Nanobody edits at the surface of an Enterobacterales prophage protein

The target is a prophage protein from Enterobacterales, or possibly one domain of it: MTSVLNIDEQLSNVQAVMTALRAMNATVHSVMLKGSQPVIRIARNGHCAKLIENGVARYVLNGVNNNGRFRQGEFEQHGCRIIWSESLH

The starting binder is a nanobody (VHH) of 119 residues: QVQLVETGGGLVQPGGSLRLSCAASGFSIQYNNMGWARQVPGKGLEWVSRITVLGIITYQDSVKGRFTISRDNAKSTVYLQMNSLKPEDTAVYYCAKENWYRNRLRVLWGQGTQVTVSS

Computed backbone of the complex, before any changes:
Amino acid sequence: MTSVLNIDEQLSNVQAVMTALRAMNATVHSVMLKGSQPVIRIARNGHCAKLIENGVARYVLNGVNNNGRFRQGEFEQHGCRIIWSESLH
Amino acid sequence: QVQLVETGGGLVQPGGSLRLSCAASGFSIQYNNMGWARQVPGKGLEWVSRITVLGIITYQDSVKGRFTISRDNAKSTVYLQMNSLKPEDTAVYYCAKENWYRNRLRVLWGQGTQVTVSS
């Protein structure tokens, strides 16, 4: 699905993804509804590496912050982007 | 080797039921987006149902309430329970998985299984 959803549909999708993430004991840091689809930031957890290994998620950027180098992992789910950051320390 | 093998198709009367199975090997279905698509005669390939890595399930509107997707991670198998079958459900049904490969989204299909609904 590549169409732009109205805000009510975006919120419904976020609720479904949040429920699923909670069931996996994932920690959600923030939800952002700016742009063409919602962005949900989660804490890195043990599932993230498996998602990368299986090609469901991918690393999409590298950067530097106050703690050194980092990378961002990302996958799409139910019209939402789910992202996390990893230190490359 | 990654492989998807569908079984459970056949001939059934309208109103009948079938359960399709998709045996997966070479990867973990728990950590993959899985689904079913069908090739209806005279039409293109269309998605029927998806179950995502997070367990979020979606259905094509025409099958909602009649079809149920599920998975058994221990048996590496995805199921499609099809109830209240109609002649328009006649199609070749394919199991599918989605993954990123070299920054492109790729769908892997099985060989397909024929479902024929006729009186």
């Amino acid at each position: 699905m590549t169409s732009v959803l109205n805000i009510d549909e975006q919120l419904s999708n976020v609720q479904a993804v949040m429920t699923a993430l909670r069931a996996m004991n994932a920690t959600v840091h923030s939800v952002m509804l700016k742009g063409s689809q919602p962005v949900i930031r989660i804490a890195r957890n043990g599932h993230c590496a498996k998602l990368i290994e299986n090609g469901v998620a991918r690393y999409v950027l590298n950067g530097v912050n106050n703690n050194g180098r980092f990378r961002q992992g990302e996958f799409e789910q139910h019209g939402c982007r789910i992202i996390w950051s990893e230190s490359l320390h | 080797q990654v492989q998807l093998v569908e079984t459970g198709g056949g001939l059934v009367q309208p109103g009948g039921s079938l359960r399709l199975s998709c045996a997966a090997s070479g990867f973990s279905i728990q950590y993959n987006n899985m689904g079913w698509a069908r090739q209806v005669p005279g039409k293109g390939l269309e998605w029927v149902s998806r179950i995502t890595v997070l367990g979020i399930i979606t259905y094509q509107d025409s099958v909602k309430g009649r079809f149920t997707i599920s998975r058994d991670n221990a048996k590496s198998t995805v199921y499609l329970q099809m109830n209240s079958l109609k002649p328009e459900d006649t199609a070749v049904y394919y199991c599918a998985k989605e993954n990123w490969y070299r920054n492109r989204l790729r769908v892997l299909w099985g060989q397909g299984t024929q479902v024929t609904v006729s009186s």

The site on the target draws on helices (Ala16, Val17, Ala20, Leu21, Met24, His47, Lys50, Leu51 and Asn54), strands (Arg58, Tyr59, Glu76, Gln77 and Ile82) and loops (Gly55, Val56, Ala57 and His78). The nanobody meets it with its three binding loops, CDR1, CDR2 and CDR3. Numbering runs sequentially along each chain and follows no antibody scheme.

All structures and outcomes here are computed predictions, with nothing measured in a laboratory. Every edit is to the binder, and each variant is built on and compared with the best design so far, called the parent.

The edit p.Leu54Phe is predicted to weaken binding to the target greatly. In the parent, this CDR2 leucine rests against target Ala20, Leu21, Met24, Phe75 and Gln77, a mostly hydrophobic patch. Phenylalanine is hydrophobic too, but its rigid ring may fit the space less well. The variant cannot be placed reliably on the target, so its contacts are unknown, and leucine stays.

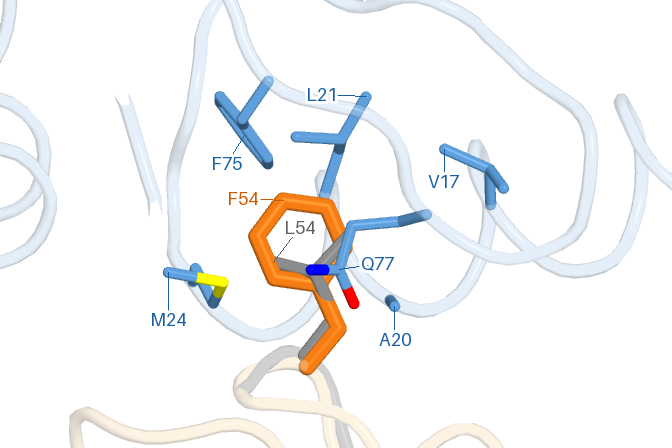
The edit p.Leu54Phe near target Ala20, Leu21, Met24 and Phe75, with the old side chain gray, the new one orange and target residues blue. The close-ups each come from a single predicted structure, whose polar contacts are dashed; the description keeps to bonds found in a majority of the models.

When p.Tyr31Arg and p.Ile56Leu are applied together, binding is expected to weaken sharply. Tyr31 in CDR1 hydrogen-bonds to target His47 and lies against His47, Lys50, Leu51 and Asn54, while Ile56 in CDR2 meets target Val17, Ala20 and His78. The variant has no dependable binding orientation. Losing the ring, changing the branching at binder position 56, or both could be responsible, and neither edit is kept.

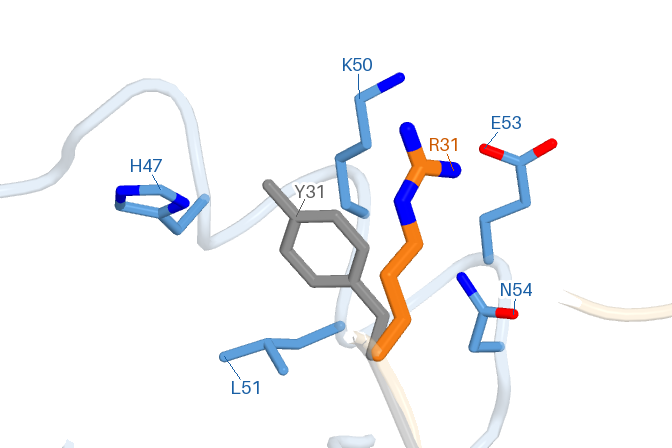
The edit p.Tyr31Arg, laid onto the parent's pose beside target His47, Lys50, Leu51 and Asn54.

The predicted effect of p.Asn33Ala on binding is strongly negative. This CDR1 asparagine only grazes target Val56 and Gln77, and the variant's placement is uncertain, so the contacts do not explain so large a loss. The amide may help organize the binder's loops or offer Gln77 a polar partner. The parent stands.

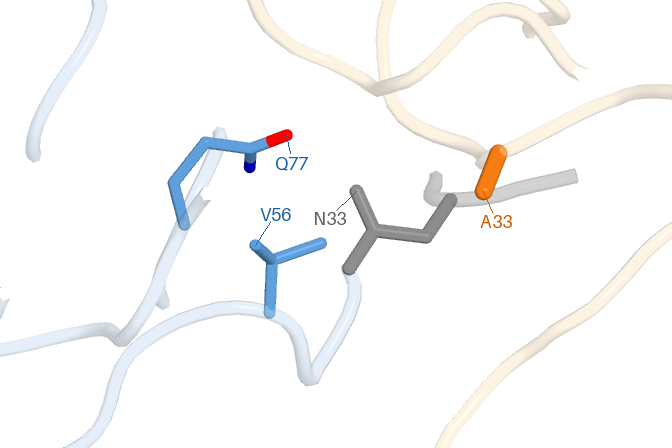
The edit p.Asn33Ala with target Val56 and Gln77.

The edit p.Glu98Leu leaves predicted binding about unchanged. The CDR3 glutamate just brushes target Val56, and leucine finds no lasting partner. Binder Asn99 also stops resting on target Gly55, and binder Trp100 on target Arg58, at little apparent cost. The edit is not carried forward.

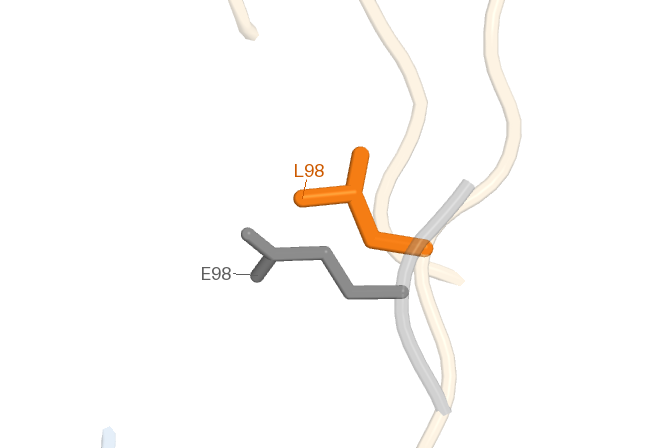
The edit p.Glu98Leu, with no target residue near enough to draw.

With p.Tyr31Gln, modelled binding weakens greatly. Glutamine can form hydrogen bonds, but it lacks the flat ring that tyrosine lays along target His47, Lys50, Leu51 and Asn54. No trustworthy complex emerges, so lost aromatic packing is only a likely explanation. Tyrosine stays.

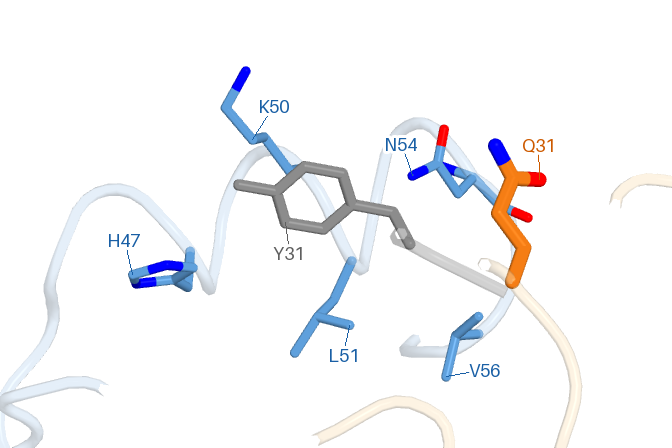
The edit p.Tyr31Gln beside target His47, Lys50, Leu51 and Asn54.

The computed effect of p.Ile56Phe on binding is strongly positive. Phenylalanine keeps isoleucine's contacts with target Val17, Ala20 and His78 and extends to Ala16. Small alanine side chains leave a helix surface open, and a broad ring probably covers it better. Binder Leu54 gains a backbone hydrogen bond to target Gln77 while leaving target Phe75, and binder Thr52 loses its packing against Gln77. This variant becomes the parent.

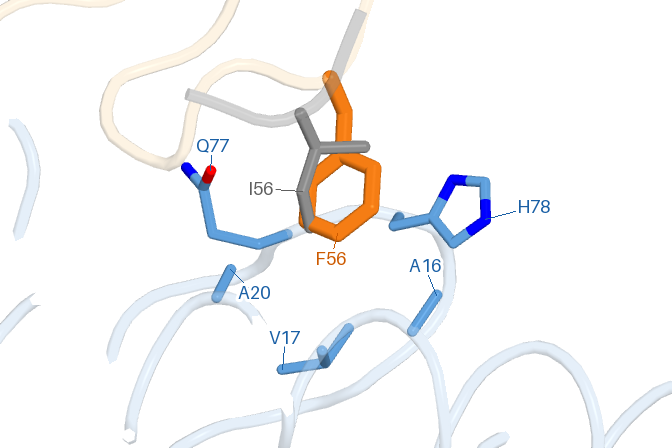
The edit p.Ile56Phe with target Ala16, Val17, Ala20 and His78.

The edit p.Trp100Glu is predicted to weaken binding. The CDR3 tryptophan forms a backbone-to-backbone hydrogen bond with target Gly55 and leans on Gly55 and Arg58, whereas glutamate hardly reaches Gly55. A salt bridge to Arg58 might seem plausible, but none appears, which suggests that a ring holds this loop in place better than a charge does. Among other shifts, binder Asn33 loses a hydrogen bond that it makes to target Gln77 in the parent. Tryptophan stays.

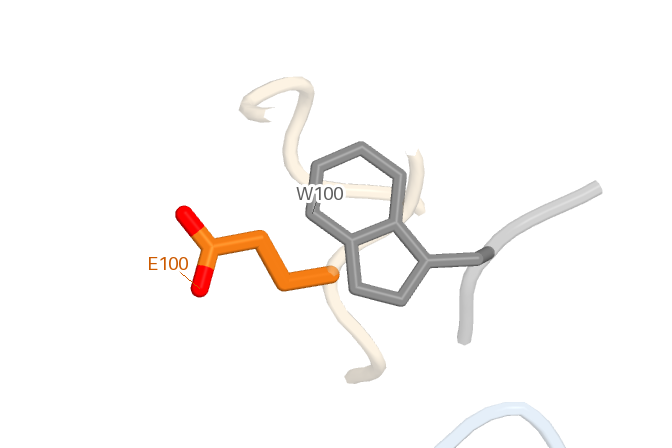
The edit p.Trp100Glu, with the parent laid onto the variant's pose and no target residue drawn.

When p.Ser28Tyr is applied, binding is expected to weaken. Serine and tyrosine at this CDR1 position both just skim target Asn54, so the added bulk buys no interface. The contacts do not account for the loss, and serine stays.

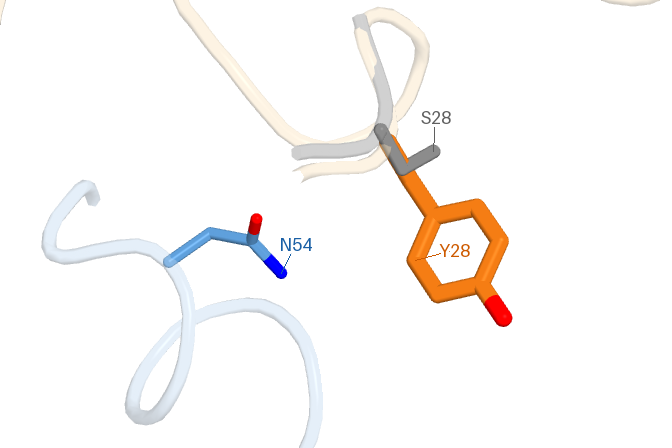
The edit p.Ser28Tyr next to target Asn54.

The joint effect of p.Phe27Val and p.Leu54Tyr on predicted binding is negative. Position 27 in CDR1 scarcely meets target Asn54 with either side chain. Binder Tyr54 keeps leucine's contacts and adds target Met24, His47 and Phe75, but binder Tyr31 loses its hydrogen bond to His47. The larger ring may disturb that neighbor, or valine may support CDR1 less well. The two causes cannot be separated, and both edits are dropped.

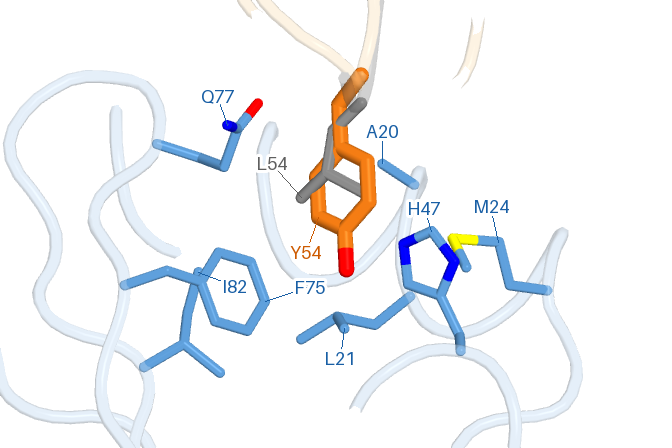
The edit p.Leu54Tyr among target Leu21, Met24, His47, Phe75 and Gln77.

The edit p.Asn33Ile greatly weakens modelled binding. The parent's asparagine hydrogen-bonds to target Gln77, while isoleucine has no polar side-chain group and only brushes target Val56. Since alanine also fares badly here, the position seems to need the amide's polarity and shape. Asparagine stays.

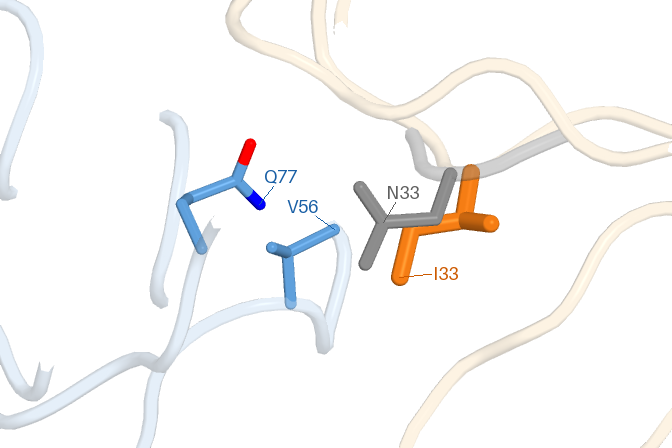
The edit p.Asn33Ile with target Val56 and Gln77.

When p.Asn32Ser is applied, binding is predicted to strengthen. This CDR1 position gives up a hydrogen bond to target Asn54, and serine makes only glancing contact with that residue and target Val56. However, binder Ser28 gains a backbone hydrogen bond to Asn54, and binder Lys97 bonds to the backbone of Asn54. Binder Trp100 also picks up target Val56, as binder Asn99 eases off target Gly55. The smaller side chain may let its neighbors settle around the target. This variant becomes the parent.

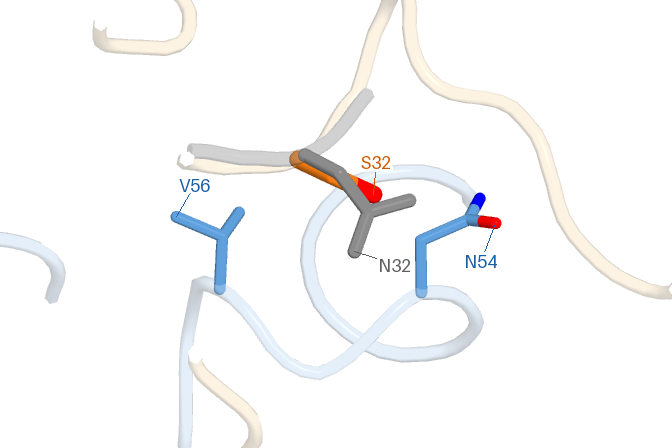
The edit p.Asn32Ser beside target Asn54 and Val56.

The combined effect of p.Thr52Glu and p.Asn99Phe on computed binding is positive. In CDR2, threonine's hydrogen bond to target Gln77 gives way to a longer glutamate that lies along Gln77 and bonds to the backbone of target His78. In CDR3, phenylalanine covers target Gly55, which asparagine hardly reaches. Binder Val53 gains a backbone hydrogen bond to Gln77, while binder Trp100 leaves target Val56. Either edit could supply the benefit, and both pass into the new parent.

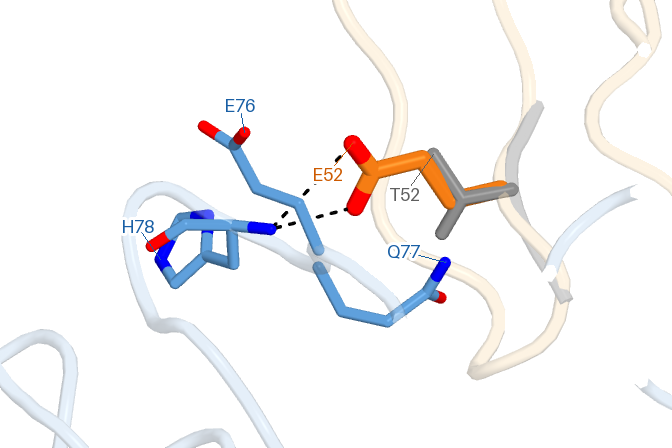
The edit p.Thr52Glu with target Glu76, Gln77 and His78.

The edit p.Phe99His leaves predicted binding much as it is. Both rings sit against target Gly55, whose lack of a side chain presumably lets either flat group approach the backbone. The parent keeps phenylalanine.

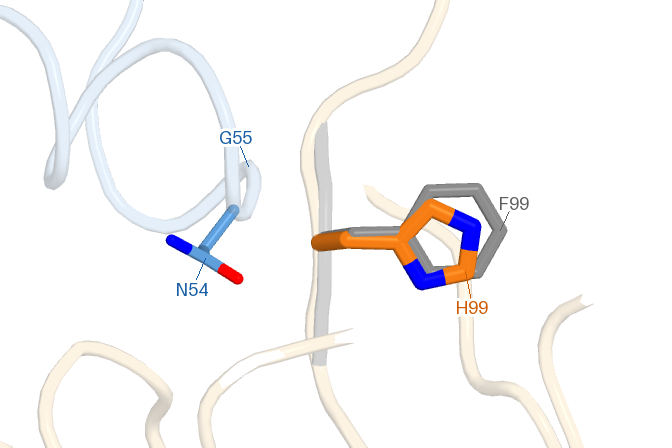
The edit p.Phe99His near target Asn54 and Gly55.

When p.Phe56Ile restores the starting residue, binding is expected to weaken. Isoleucine retains target His78 but loses the ring's contacts with target Ala16, Val17 and Ala20. This supports the idea that covering the helix is what makes phenylalanine useful, and the parent keeps it.

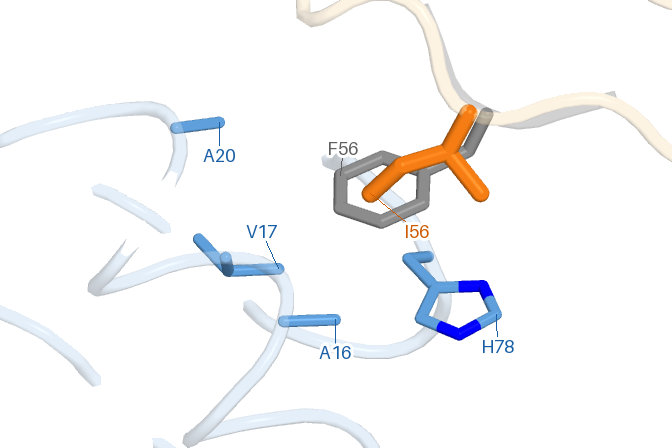
The edit p.Phe56Ile with target Ala16, Val17, Ala20 and His78.

The predicted effect of p.Asn103Val on binding is roughly neutral. The CDR3 asparagine hydrogen-bonds to target Arg58, which valine merely grazes. That bond apparently adds little, perhaps because water serves the arginine about as well. The edit is not kept.

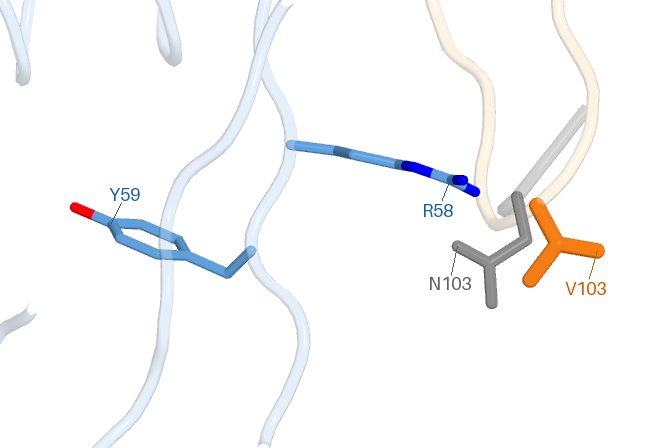
The edit p.Asn103Val beside target Arg58 and Tyr59.

The edit p.Trp100Tyr leaves modelled binding essentially unchanged. Tyrosine preserves both the backbone hydrogen bond with target Gly55 and the packing against target Arg58, while the bond from binder Asn103 to Arg58 becomes a backbone one. Set beside the glutamate variant, this suggests that either aromatic ring can do the job. Tryptophan stays.

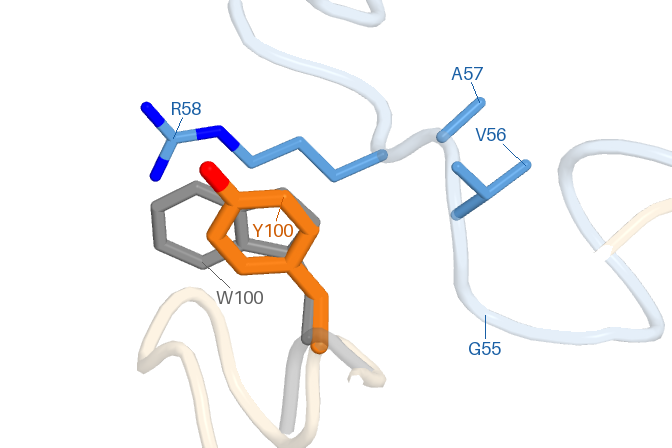
The edit p.Trp100Tyr along target Gly55, Val56, Ala57 and Arg58.

When p.Tyr31Gln is applied to the present parent, binding is predicted to weaken. Glutamine still lies against target Lys50 and Asn54, but it loses target Leu51 and both the packing and the hydrogen bond at target His47. The penalty is smaller than in the starting design, possibly because the rest of the interface now compensates. Tyrosine stays.

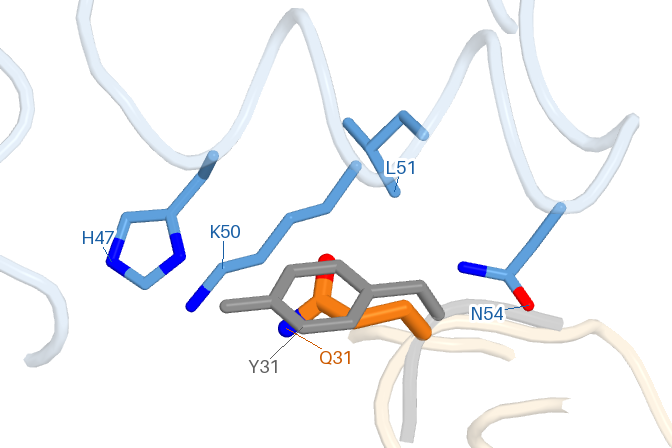
The edit p.Tyr31Gln with target His47, Lys50, Leu51 and Asn54.

The effect of p.Tyr31Gln together with p.Leu54Tyr on predicted binding is strongly negative. Binder Gln31 touches target Lys50 and hydrogen-bonds to target Asn54. Binder Tyr54 takes over the bond to target His47 and spreads onto target Met24 and Phe75. Yet binder Ser28 loses its hydrogen bond to Asn54, and binder Asn33 and Val53 lose theirs to target Gln77. The loss exceeds that of p.Tyr31Gln alone, suggesting that the bulky ring gains its contacts at its neighbors' expense. Neither edit is kept.

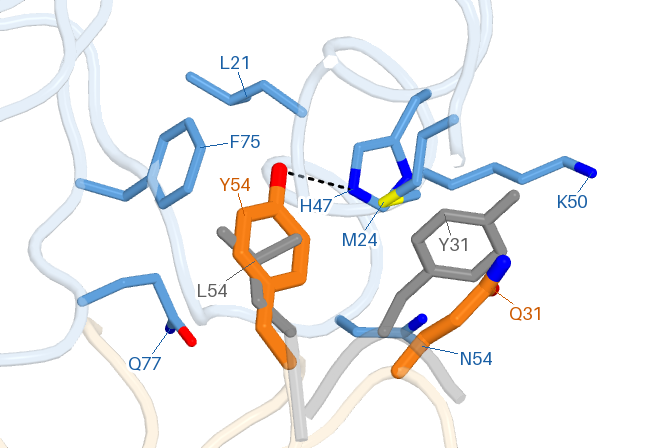
The edits p.Tyr31Gln and p.Leu54Tyr among target Met24, His47, Lys50, Asn54, Phe75 and Gln77.

The edit p.Thr58Ser leaves computed binding about the same. Neither side chain at this CDR2 position stays in contact with the target, which fits the neutral result. The parent stands.

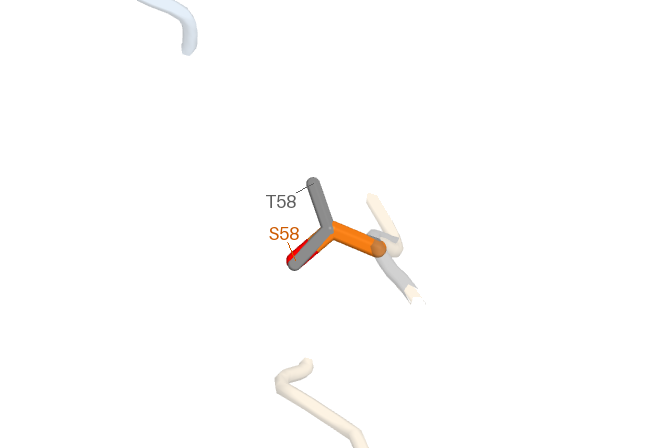
The edit p.Thr58Ser, with no target residue close enough to show.

The best design overall carries p.Asn32Ser, p.Thr52Glu, p.Ile56Phe and p.Asn99Phe. Its interface is modelled with confidence, and it is predicted to bind far better than the starting design.

Its sequence is: QVQLVETGGGLVQPGGSLRLSCAASGFSIQYSNMGWARQVPGKGLEWVSRIEVLGFITYQDSVKGRFTISRDNAKSTVYLQMNSLKPEDTAVYYCAKEFWYRNRLRVLWGQGTQVTVSS

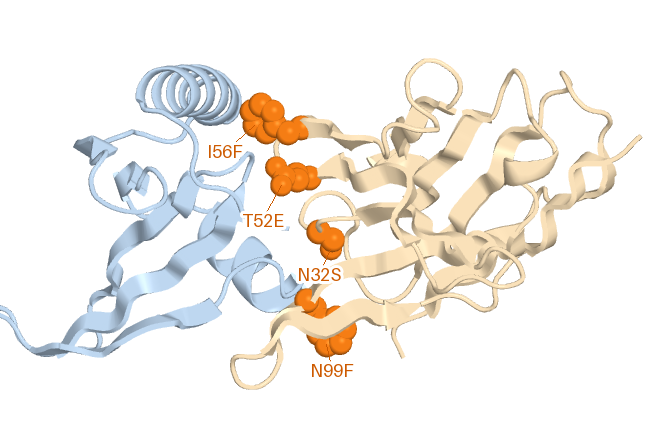
The whole final complex, with the target pale blue, the binder pale orange and side chains that differ from the start as orange spheres.

Against this target, the predictions favor an interface carried chiefly by binder positions 31, 33, 54, 56 and 100. They prefer tyrosine at 31 along the target helix bearing His47, and asparagine at 33 as a partner for target Gln77. The target's hydrophobic patch around Ala20 is best served by a compact leucine at binder position 54 and a broad phenylalanine at 56. At 100, either tryptophan or tyrosine rests on target Arg58 while the backbone pairs with target Gly55.

The predictions also favor a small serine at binder position 32, and glutamate at 52 together with a ring at 99, where phenylalanine and histidine serve about equally. Binder positions 58, 98 and 103 tolerate the substitutions tried. The changes to avoid in the binder are removing the ring at 31 or 56, a nonpolar residue at 33, an aromatic one at 54, tyrosine at 28 and glutamate at 100. Added bulk is favored where it covers open target surface and leaves the network of hydrogen bonds around target His47, Asn54 and Gln77 in place.